# Reading a nanobody interface on Acyl-CoA-binding protein homolog 1

The surface this nanobody covers on Acyl-CoA-binding protein homolog 1 is made of helices and their adjoining loops. Leucines and aromatic rings give it a nonpolar character, while several lysines add positive charge.

Target sequence: MTLSFDDAAATVKTLKTSPSNDELLKLYALFKQGTVGDNTTDKPGMFDLKGKAKWSAWDEKKGLAKDDAQKAYVALVEELIAKYGA

Starting nanobody: EVQLVESGGGVVQPGGSLRLSCAASGFPNNNYVMYWYRQAAGIERELIASIASDGTSVYVDSVKGRFTISRDNSENTMYLQMNSLRAEDTGLYYCAAQELVTIDYEYDDNYYYWGQGTLVTVSS

Predicted starting complex, target first:
Amino acid sequence: MTLSFDDAAATVKTLKTSPSNDELLKLYALFKQGTVGDNTTDKPGMFDLKGKAKWSAWDEKKGLAKDDAQKAYVALVEELIAKYGA
Amino acid sequence: EVQLVESGGGVVQPGGSLRLSCAASGFPNNNYVMYWYRQAAGIERELIASIASDGTSVYVDSVKGRFTISRDNSENTMYLQMNSLRAEDTGLYYCAAQELVTIDYEYDDNYYYWGQGTLVTVSS
Repeated sequence: MTLSFDDAAATVKTLKTSPSNDELLKLYALFKQGTVGDNTTDKPGMFDLKGKAKWSAWDEKKGLAKDDAQKAYVALVEELIAKYGA
Repeated sequence: EVQLVESGGGVVQPGGSLRLSCAASGFPNNNYVMYWYRQAAGIERELIASIASDGTSVYVDSVKGRFTISRDNSENTMYLQMNSLRAEDTGLYYCAAQELVTIDYEYDDNYYYWGQGTLVTVSS
């Protein structure tokens, strides 16, 4: 089963159960790496816990080529569809 | 509908203690950051502490060592233990929350949910 990147991004929004915090951060990180590439933004301030979590998740993907990040994103979405239903 | 309800405010003498609670409902999971803000009369609302779902917490200097933020994800409730209270701690204490990351993560915004506040008065 091979969703396109765009189809995966659309289908993930139809999951019947909300993914965990870690799963959502992985989705976010791979999406950003696959669309923008390496994180070159400044680390958020100490009180911005939301921003820090998202920044760190994306920063961990640094070095992963956009095409590889998109493939990993699709694989994760397909895994979540199997786990939660869509 | 997301709702935040604060409780536990009251009148206490300097040096005393209070424990505030914030009950959250309407979130689909525990994937949100929670905050305590306070507002003294005539002053803008100020952040005093924040806590993530994994318990990671941050405090402003004026409350470090005196206040402890915590949360119970199974009860969807955040707490603020306030010790060694001072007159300057008097004010309305607001609970706030912000979704960490949503399924719409490419268009995620910084919307805050707010409670109505609970009054803390520290006076002799």

Every structure and effect here comes from comparing computed models of the interface, not from measurement. Residues are numbered sequentially along each chain, without an antibody numbering scheme. Each step makes substitutions in the current lead, the best binder so far, and is judged against it.

## D104P

What does D104P do to predicted binding?

Result: It becomes much weaker. In the binder's CDR3, D104 forms a salt bridge with target K13. Proline removes the charge and constrains the backbone, either of which could explain why the variant has no reliable placement on the target.

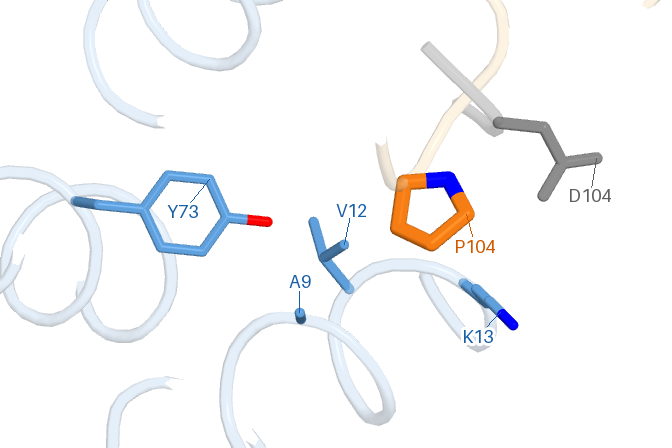
D104P near target V12, K13 and Y73, with the old side chain gray, the new one orange and target residues blue. Throughout, dashed lines are the polar contacts of just the one model drawn; some don't hold up in repeat predictions, and the text doesn't count them.

## V33D + D108E

So if we introduce V33D + D108E, does predicted binding go down?

Result: Yes, it drops sharply. V33 in CDR1 rests against target L49 and K50, and D108 in CDR3 pairs with target K54. The variant's position is uncertain. A carboxylate beside leucine may be costly, but the longer acid at 108 could also contribute.

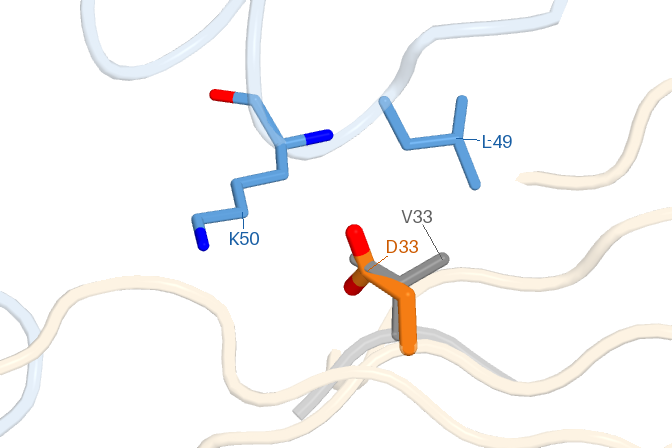
V33D beside target L49 and K50.

## N31E + Y35H + N110F

Is modelled binding impaired by N31E + Y35H + N110F?

Result: Yes, severely. In CDR1, N31 lies against target N21 and Y35 grazes target F47, while N110 in CDR3 just reaches target K50. No dependable complex emerges, so we cannot tell which substitution does the harm.

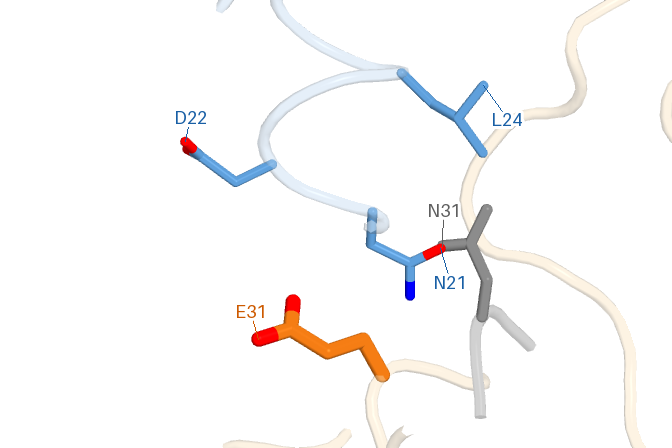
N31E with target N21, D22 and L24.

## L100E + Y107W

What consequence is L100E + Y107W expected to have for binding?

Result: Binding is predicted to be far weaker. In CDR3, L100 leans on target K50 and Y107 only brushes target K13. An acid near lysine sounds attractive, yet the variant finds no clear docking position. Lost nonpolar packing is one possible cause, and the larger ring at 107 is another.

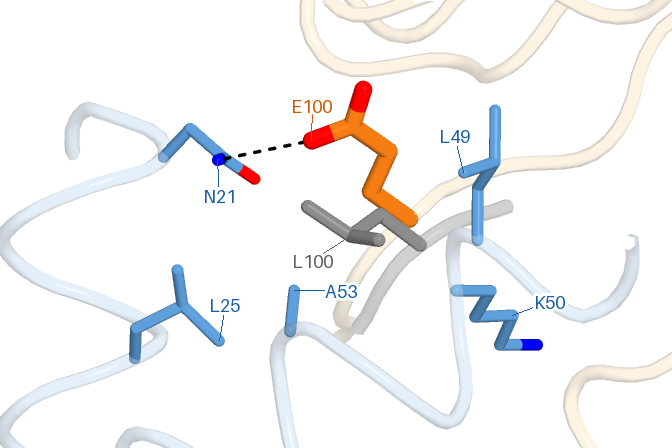
L100E among target L25, L49, K50 and A53.

## I103D

If we make I103D, does computed binding fall?

Result: Yes, steeply. I103 in CDR3 nestles against target V12, K13 and P19, whereas the aspartate variant cannot be placed with confidence. Despite the lysine, this patch probably needs a hydrocarbon side chain, since taking a charge out of water is expensive.

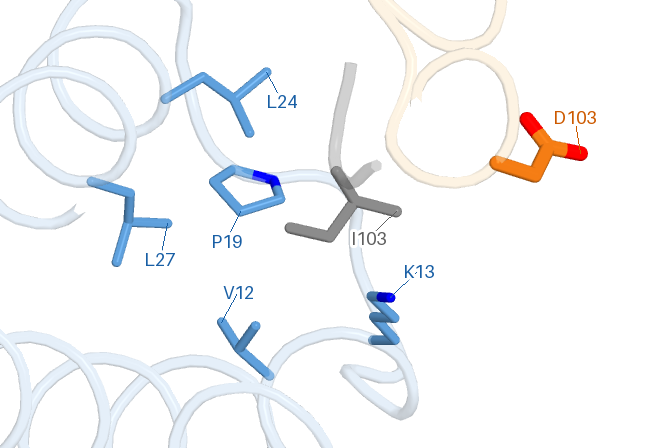
I103D laid onto the earlier design's pose, near target V12, K13, P19 and L24.

## E99T

Does E99T impair predicted binding?

Result: Yes, greatly. E99 in CDR3 hydrogen-bonds to target K50 through its backbone. Threonine could in principle do the same, yet no trustworthy arrangement appears. The contacts do not explain this loss.

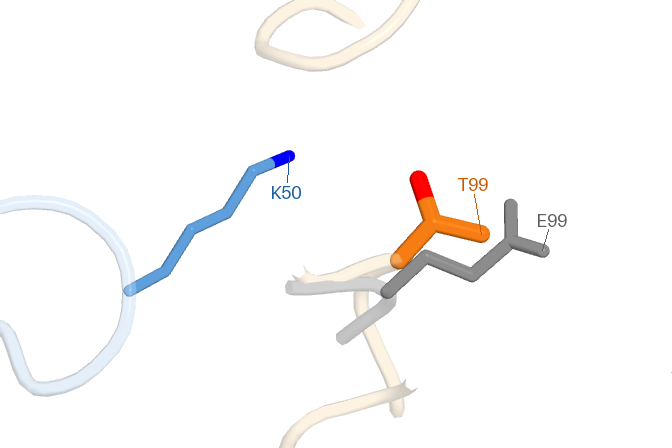
E99T next to target K50.

## N29S + V101T + D108A

How does modelled binding respond to N29S + V101T + D108A?

Result: It weakens greatly, and the binding geometry becomes uncertain. N29 in CDR1 hydrogen-bonds to target S18; in CDR3, V101 meets target L24 and L25, and D108 pairs with target K54. The substitutions shorten the first, make the second polar and remove the charge of the third. Any of these might matter.

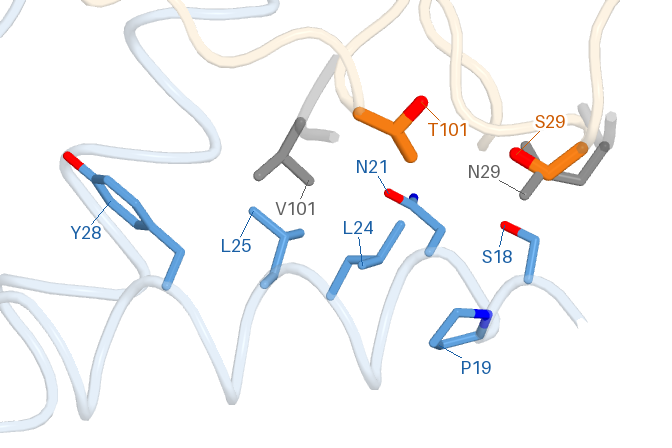
V101T and N29S laid onto the earlier design's pose, with target S18, L24 and L25.

## V101L

So with V101L, does predicted binding go down?

Result: No, it holds about steady. Leucine keeps valine's contacts with target L24 and L25 and extends to target Y28 and K54, while binder N29 loses its hydrogen bond to target S18. Gain and loss may cancel. The starting design remains the current lead.

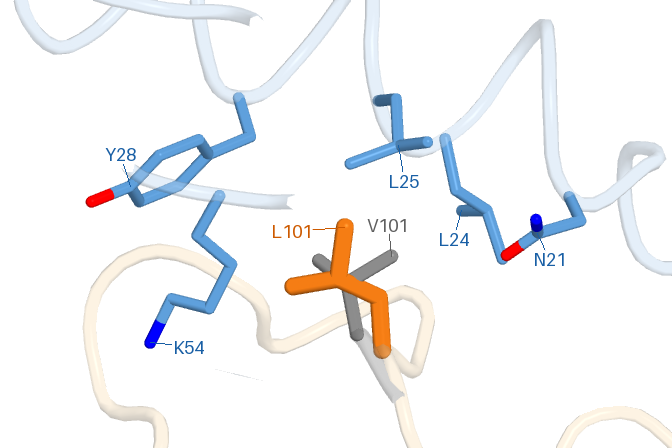
V101L among target L24, L25, Y28 and K54.

## V33W

Is computed binding impaired by V33W?

Result: Yes, it is impaired. Valine fits against target L49 and K50, but with tryptophan the nanobody has no well-defined position. The large ring may simply lack room at this CDR1 site.

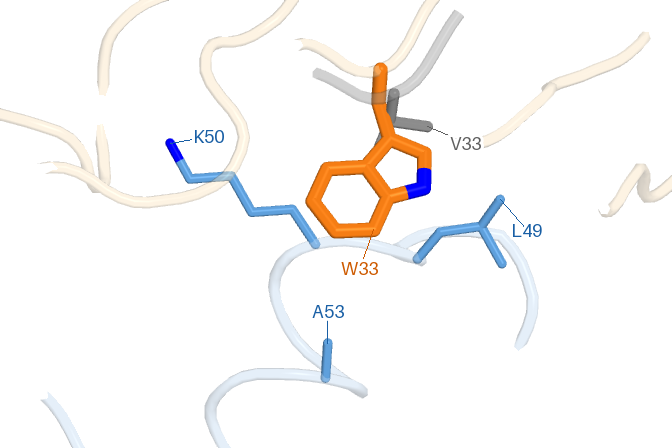
V33W beside target L49, K50 and A53.

## T56W + V58L + V101F

What happens to predicted binding with T56W + V58L + V101F?

Result: It becomes far weaker. In CDR2, T56 skims target L49 and V58 sits against target M46, F47 and L49; in CDR3, V101 contacts target L24 and L25. All three side chains grow, so crowding is plausible, though no reliable structure shows where.

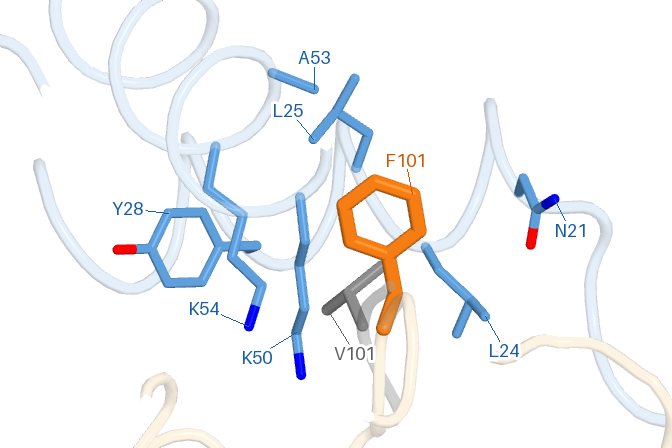
V101F with target L24, L25, Y28 and K54.

## Y105P

If we introduce Y105P, does modelled binding drop?

Result: No, it goes up, and this variant becomes the current lead. Y105 in CDR3 contacts target L27, Y28, F31 and Y73, with a hydrogen bond to the last. Proline keeps only Y28 and F31, and binder E106 loses its salt bridge to target K13.

The neighbors, however, gain packing: binder V101 with target Y28, binder I103 with target L24, and binder D104 with target K13. Proline may shape the loop so that it sits better as a whole.

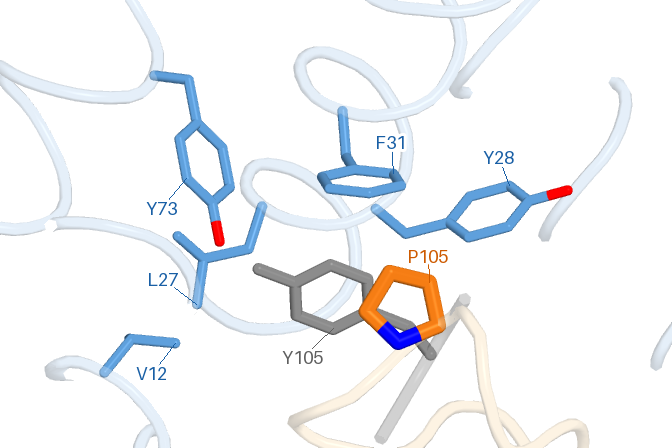
Y105P near target L27, Y28, F31 and Y73.

## Q98Y + L100Y + T102L

Does predicted binding suffer with Q98Y + L100Y + T102L?

Result: Yes, badly. Q98 and L100 both press against target K50, and T102 lightly touches target L24. Enlarging all three leaves the complex poorly defined, perhaps because this stretch of CDR3 cannot take so much bulk at once.

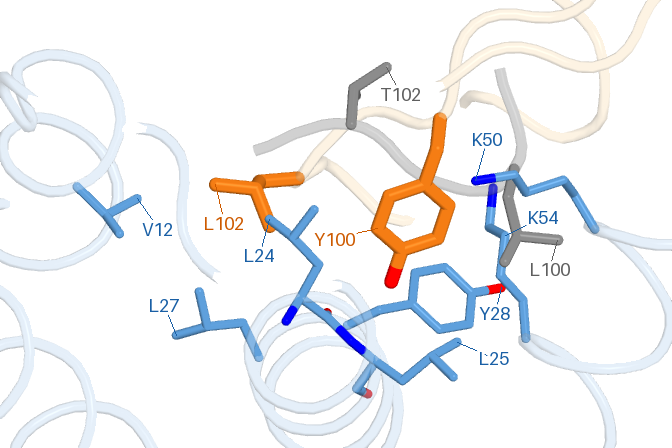
L100Y and T102L with target L24, L25, Y28 and K50.

## L100W

What consequence does L100W have for computed binding?

Result: It becomes stronger, and we carry L100W forward. Where leucine rests on target K50, tryptophan spreads across target N21, L24, L25, K50 and A53 and hydrogen-bonds to the N21 backbone. Its indole offers a broad face and an NH donor, which seem to suit this site.

Binder V101 meanwhile trades target L25 for K54. The improvement comes even though binder N29 loses its bond to target S18 and binder V33 leaves target K50.

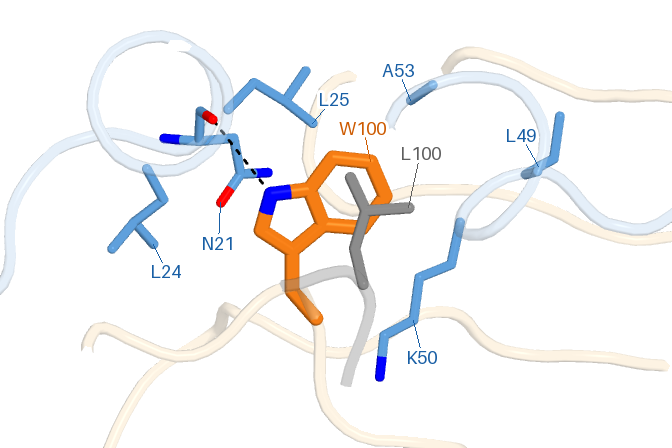
L100W among target N21, L24, L25, K50 and A53.

## N31A + S50I + E99D

So does predicted binding go down with N31A + S50I + E99D?

Result: Yes, it drops. In CDR2, I50 adds target F47 to serine's contact with target L49. Binder A31 only grazes target N21, and D99 keeps the backbone bond to target K50. Elsewhere binder V33 loses target L49, while W100 and V101 gain contacts. Nothing here clearly explains the decline, a reminder that added contacts need not mean a better design.

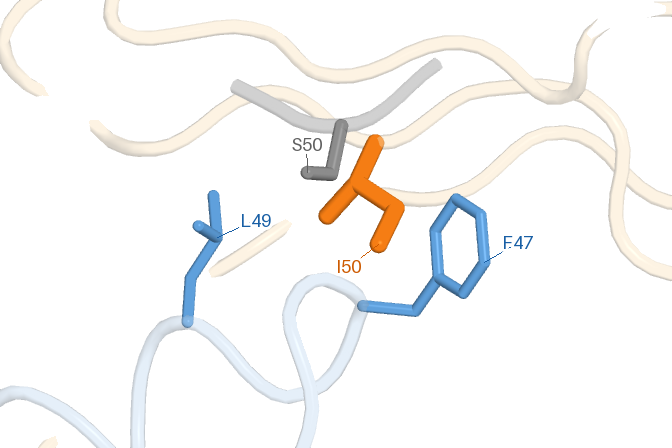
S50I beside target F47 and L49.

## A52L + I103V

Is modelled binding impaired by A52L + I103V?

Result: Not at all; it is enhanced, and both substitutions enter the current lead. In CDR2, leucine settles against target L49, which alanine scarcely reaches, although binder V33 loses that contact. V103 keeps target V12, K13 and P19 but gives up L24, and binder N31 gains a hydrogen bond to the target's P19 backbone. Better coverage of L49 may help, but the pair's effects are not separated.

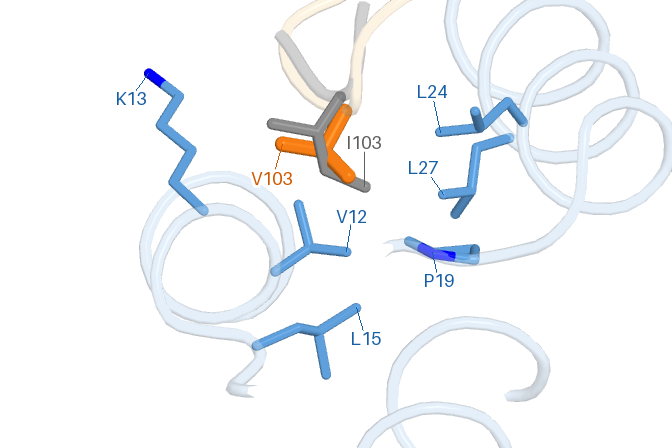
I103V with target V12, K13, P19 and L24.

## E99I + W100L

What does E99I + W100L do to predicted binding?

Result: Very little, so the current lead stays. I99 preserves the backbone bond to target K50. L100 retains target L25 and K50 but lacks tryptophan's wider packing and hydrogen bond, and the CDR1 contacts rearrange. Given the earlier gain from L100W, isoleucine or the changed surroundings may compensate. Glutamate at 99 is evidently replaceable in this setting.

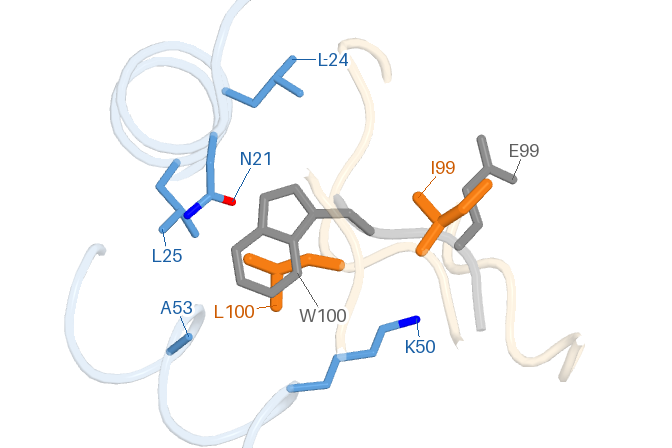
W100L and E99I near target N21, L25 and K50.

## N29Q + T102A + V103I

If we make N29Q + T102A + V103I, does computed binding fall?

Result: No, it rises, and all three are kept. Q29 hydrogen-bonds to target S18, which asparagine only brushes in the preceding lead. A102 gives up threonine's faint contact with target L24. The restored I103 lies against target V12, P19, L24 and L27, leaving K13.

Binder N31 also moves its hydrogen bonding from target S18 and P19 to N21, and binder V33 and D109 gain contacts with target K50. The longer reach at 29 and 103 may help, but the credit belongs to the set.

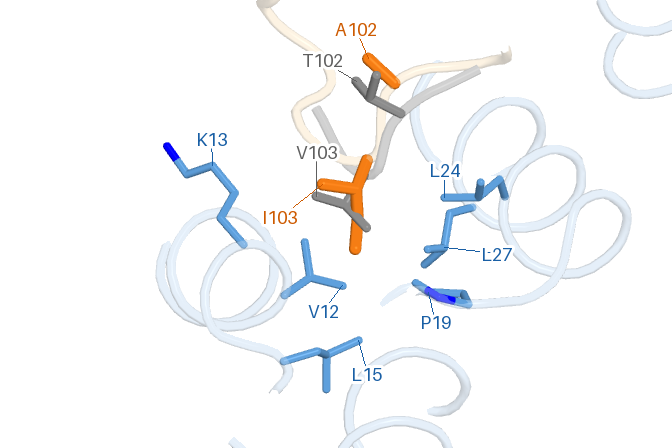
V103I and T102A with target V12, P19, L24 and L27.

## S50G

Does S50G impair predicted binding?

Result: No, it is roughly preserved, and the current lead keeps serine. S50 hydrogen-bonds to the target's F47 backbone and rests on L49, while glycine hardly reaches L49. Binder D109 loses its salt bridges to target K50 and K54, but binder D108 forms one with K50 and W100 adds a backbone bond to it. These exchanges may offset the losses.

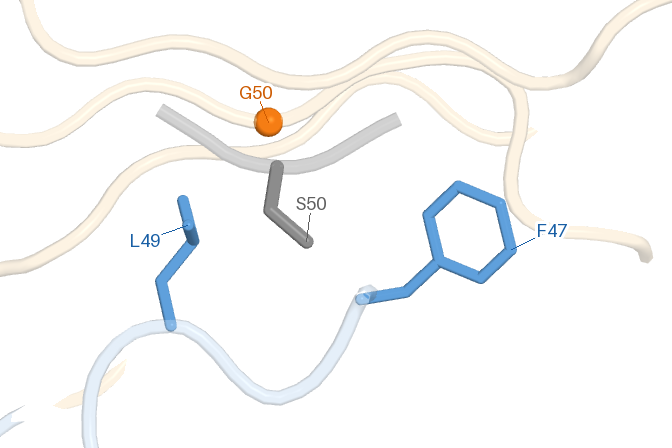
S50G next to target F47 and L49.

## W100Y

How does W100Y affect modelled binding?

Result: It becomes weaker, so tryptophan stays. Tyrosine still meets target N21, L25 and K50, but loses L24, A53 and the bond to the N21 backbone. Binder N31 also loses its bond to target N21. An aromatic ring alone apparently cannot reproduce the indole's shape and donor position.

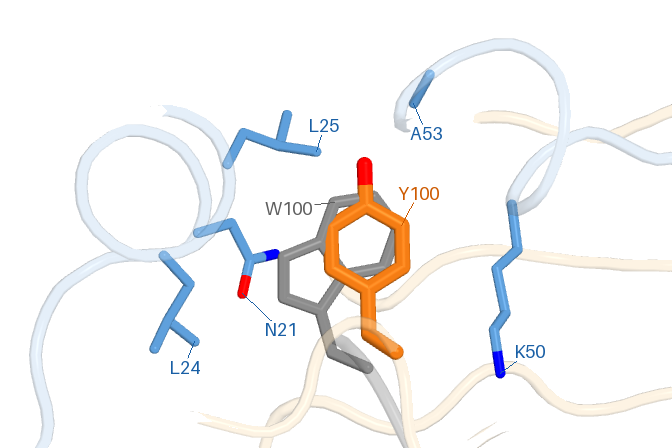
W100Y among target N21, L24, L25, K50 and A53.

## The resulting design and what the target favors

The best design carries N29Q + A52L + L100W + T102A + Y105P. It is predicted to bind far better than the start, with a confidently modelled interface.

Final nanobody: EVQLVESGGGVVQPGGSLRLSCAASGFPQNNYVMYWYRQAAGIERELIASILSDGTSVYVDSVKGRFTISRDNSENTMYLQMNSLRAEDTGLYYCAAQEWVAIDPEYDDNYYYWGQGTLVTVSS

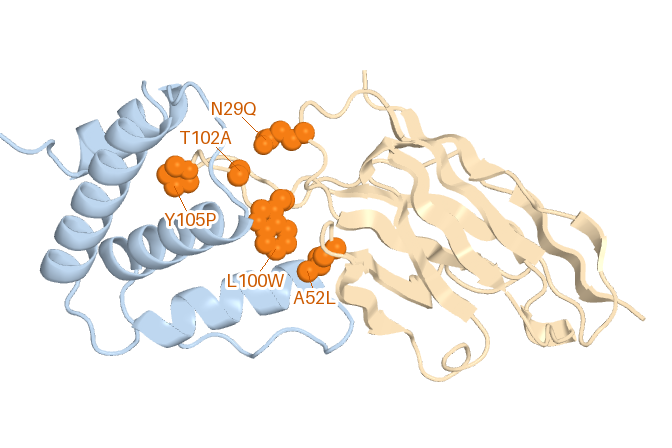
The whole final complex, with the target pale blue, the binder pale orange and side chains that differ from the start as orange spheres.

The predictions favor a CDR3 that lays nonpolar side chains along the target's helices. Tryptophan at 100 spans target N21, L24, L25, K50 and A53, and proline at 105 sits against target F31; these are the two substitutions that help when tested alone. Position 101 suits valine or leucine, and position 103 suits isoleucine or valine beside target V12 and P19.

Around this core, the favored design pairs binder D104 with target K13, and binder D109 with target K50 and K54. Binder Q29, N31 and S53 supply hydrogen bonds to target S18 and N21, while the aliphatic binder residues L47, L52, V58 and V60 cover target F47 and L49.

The predictions argue against aspartate at 103, proline at 104, threonine at 99, tryptophan at 33 and tyrosine in place of W100. They also disfavor the combinations that enlarge three interface side chains together. Bulk and rigidity appear to pay only at particular sites: tryptophan helps at 100 but hurts at 33, and proline helps at 105 but hurts just one residue earlier.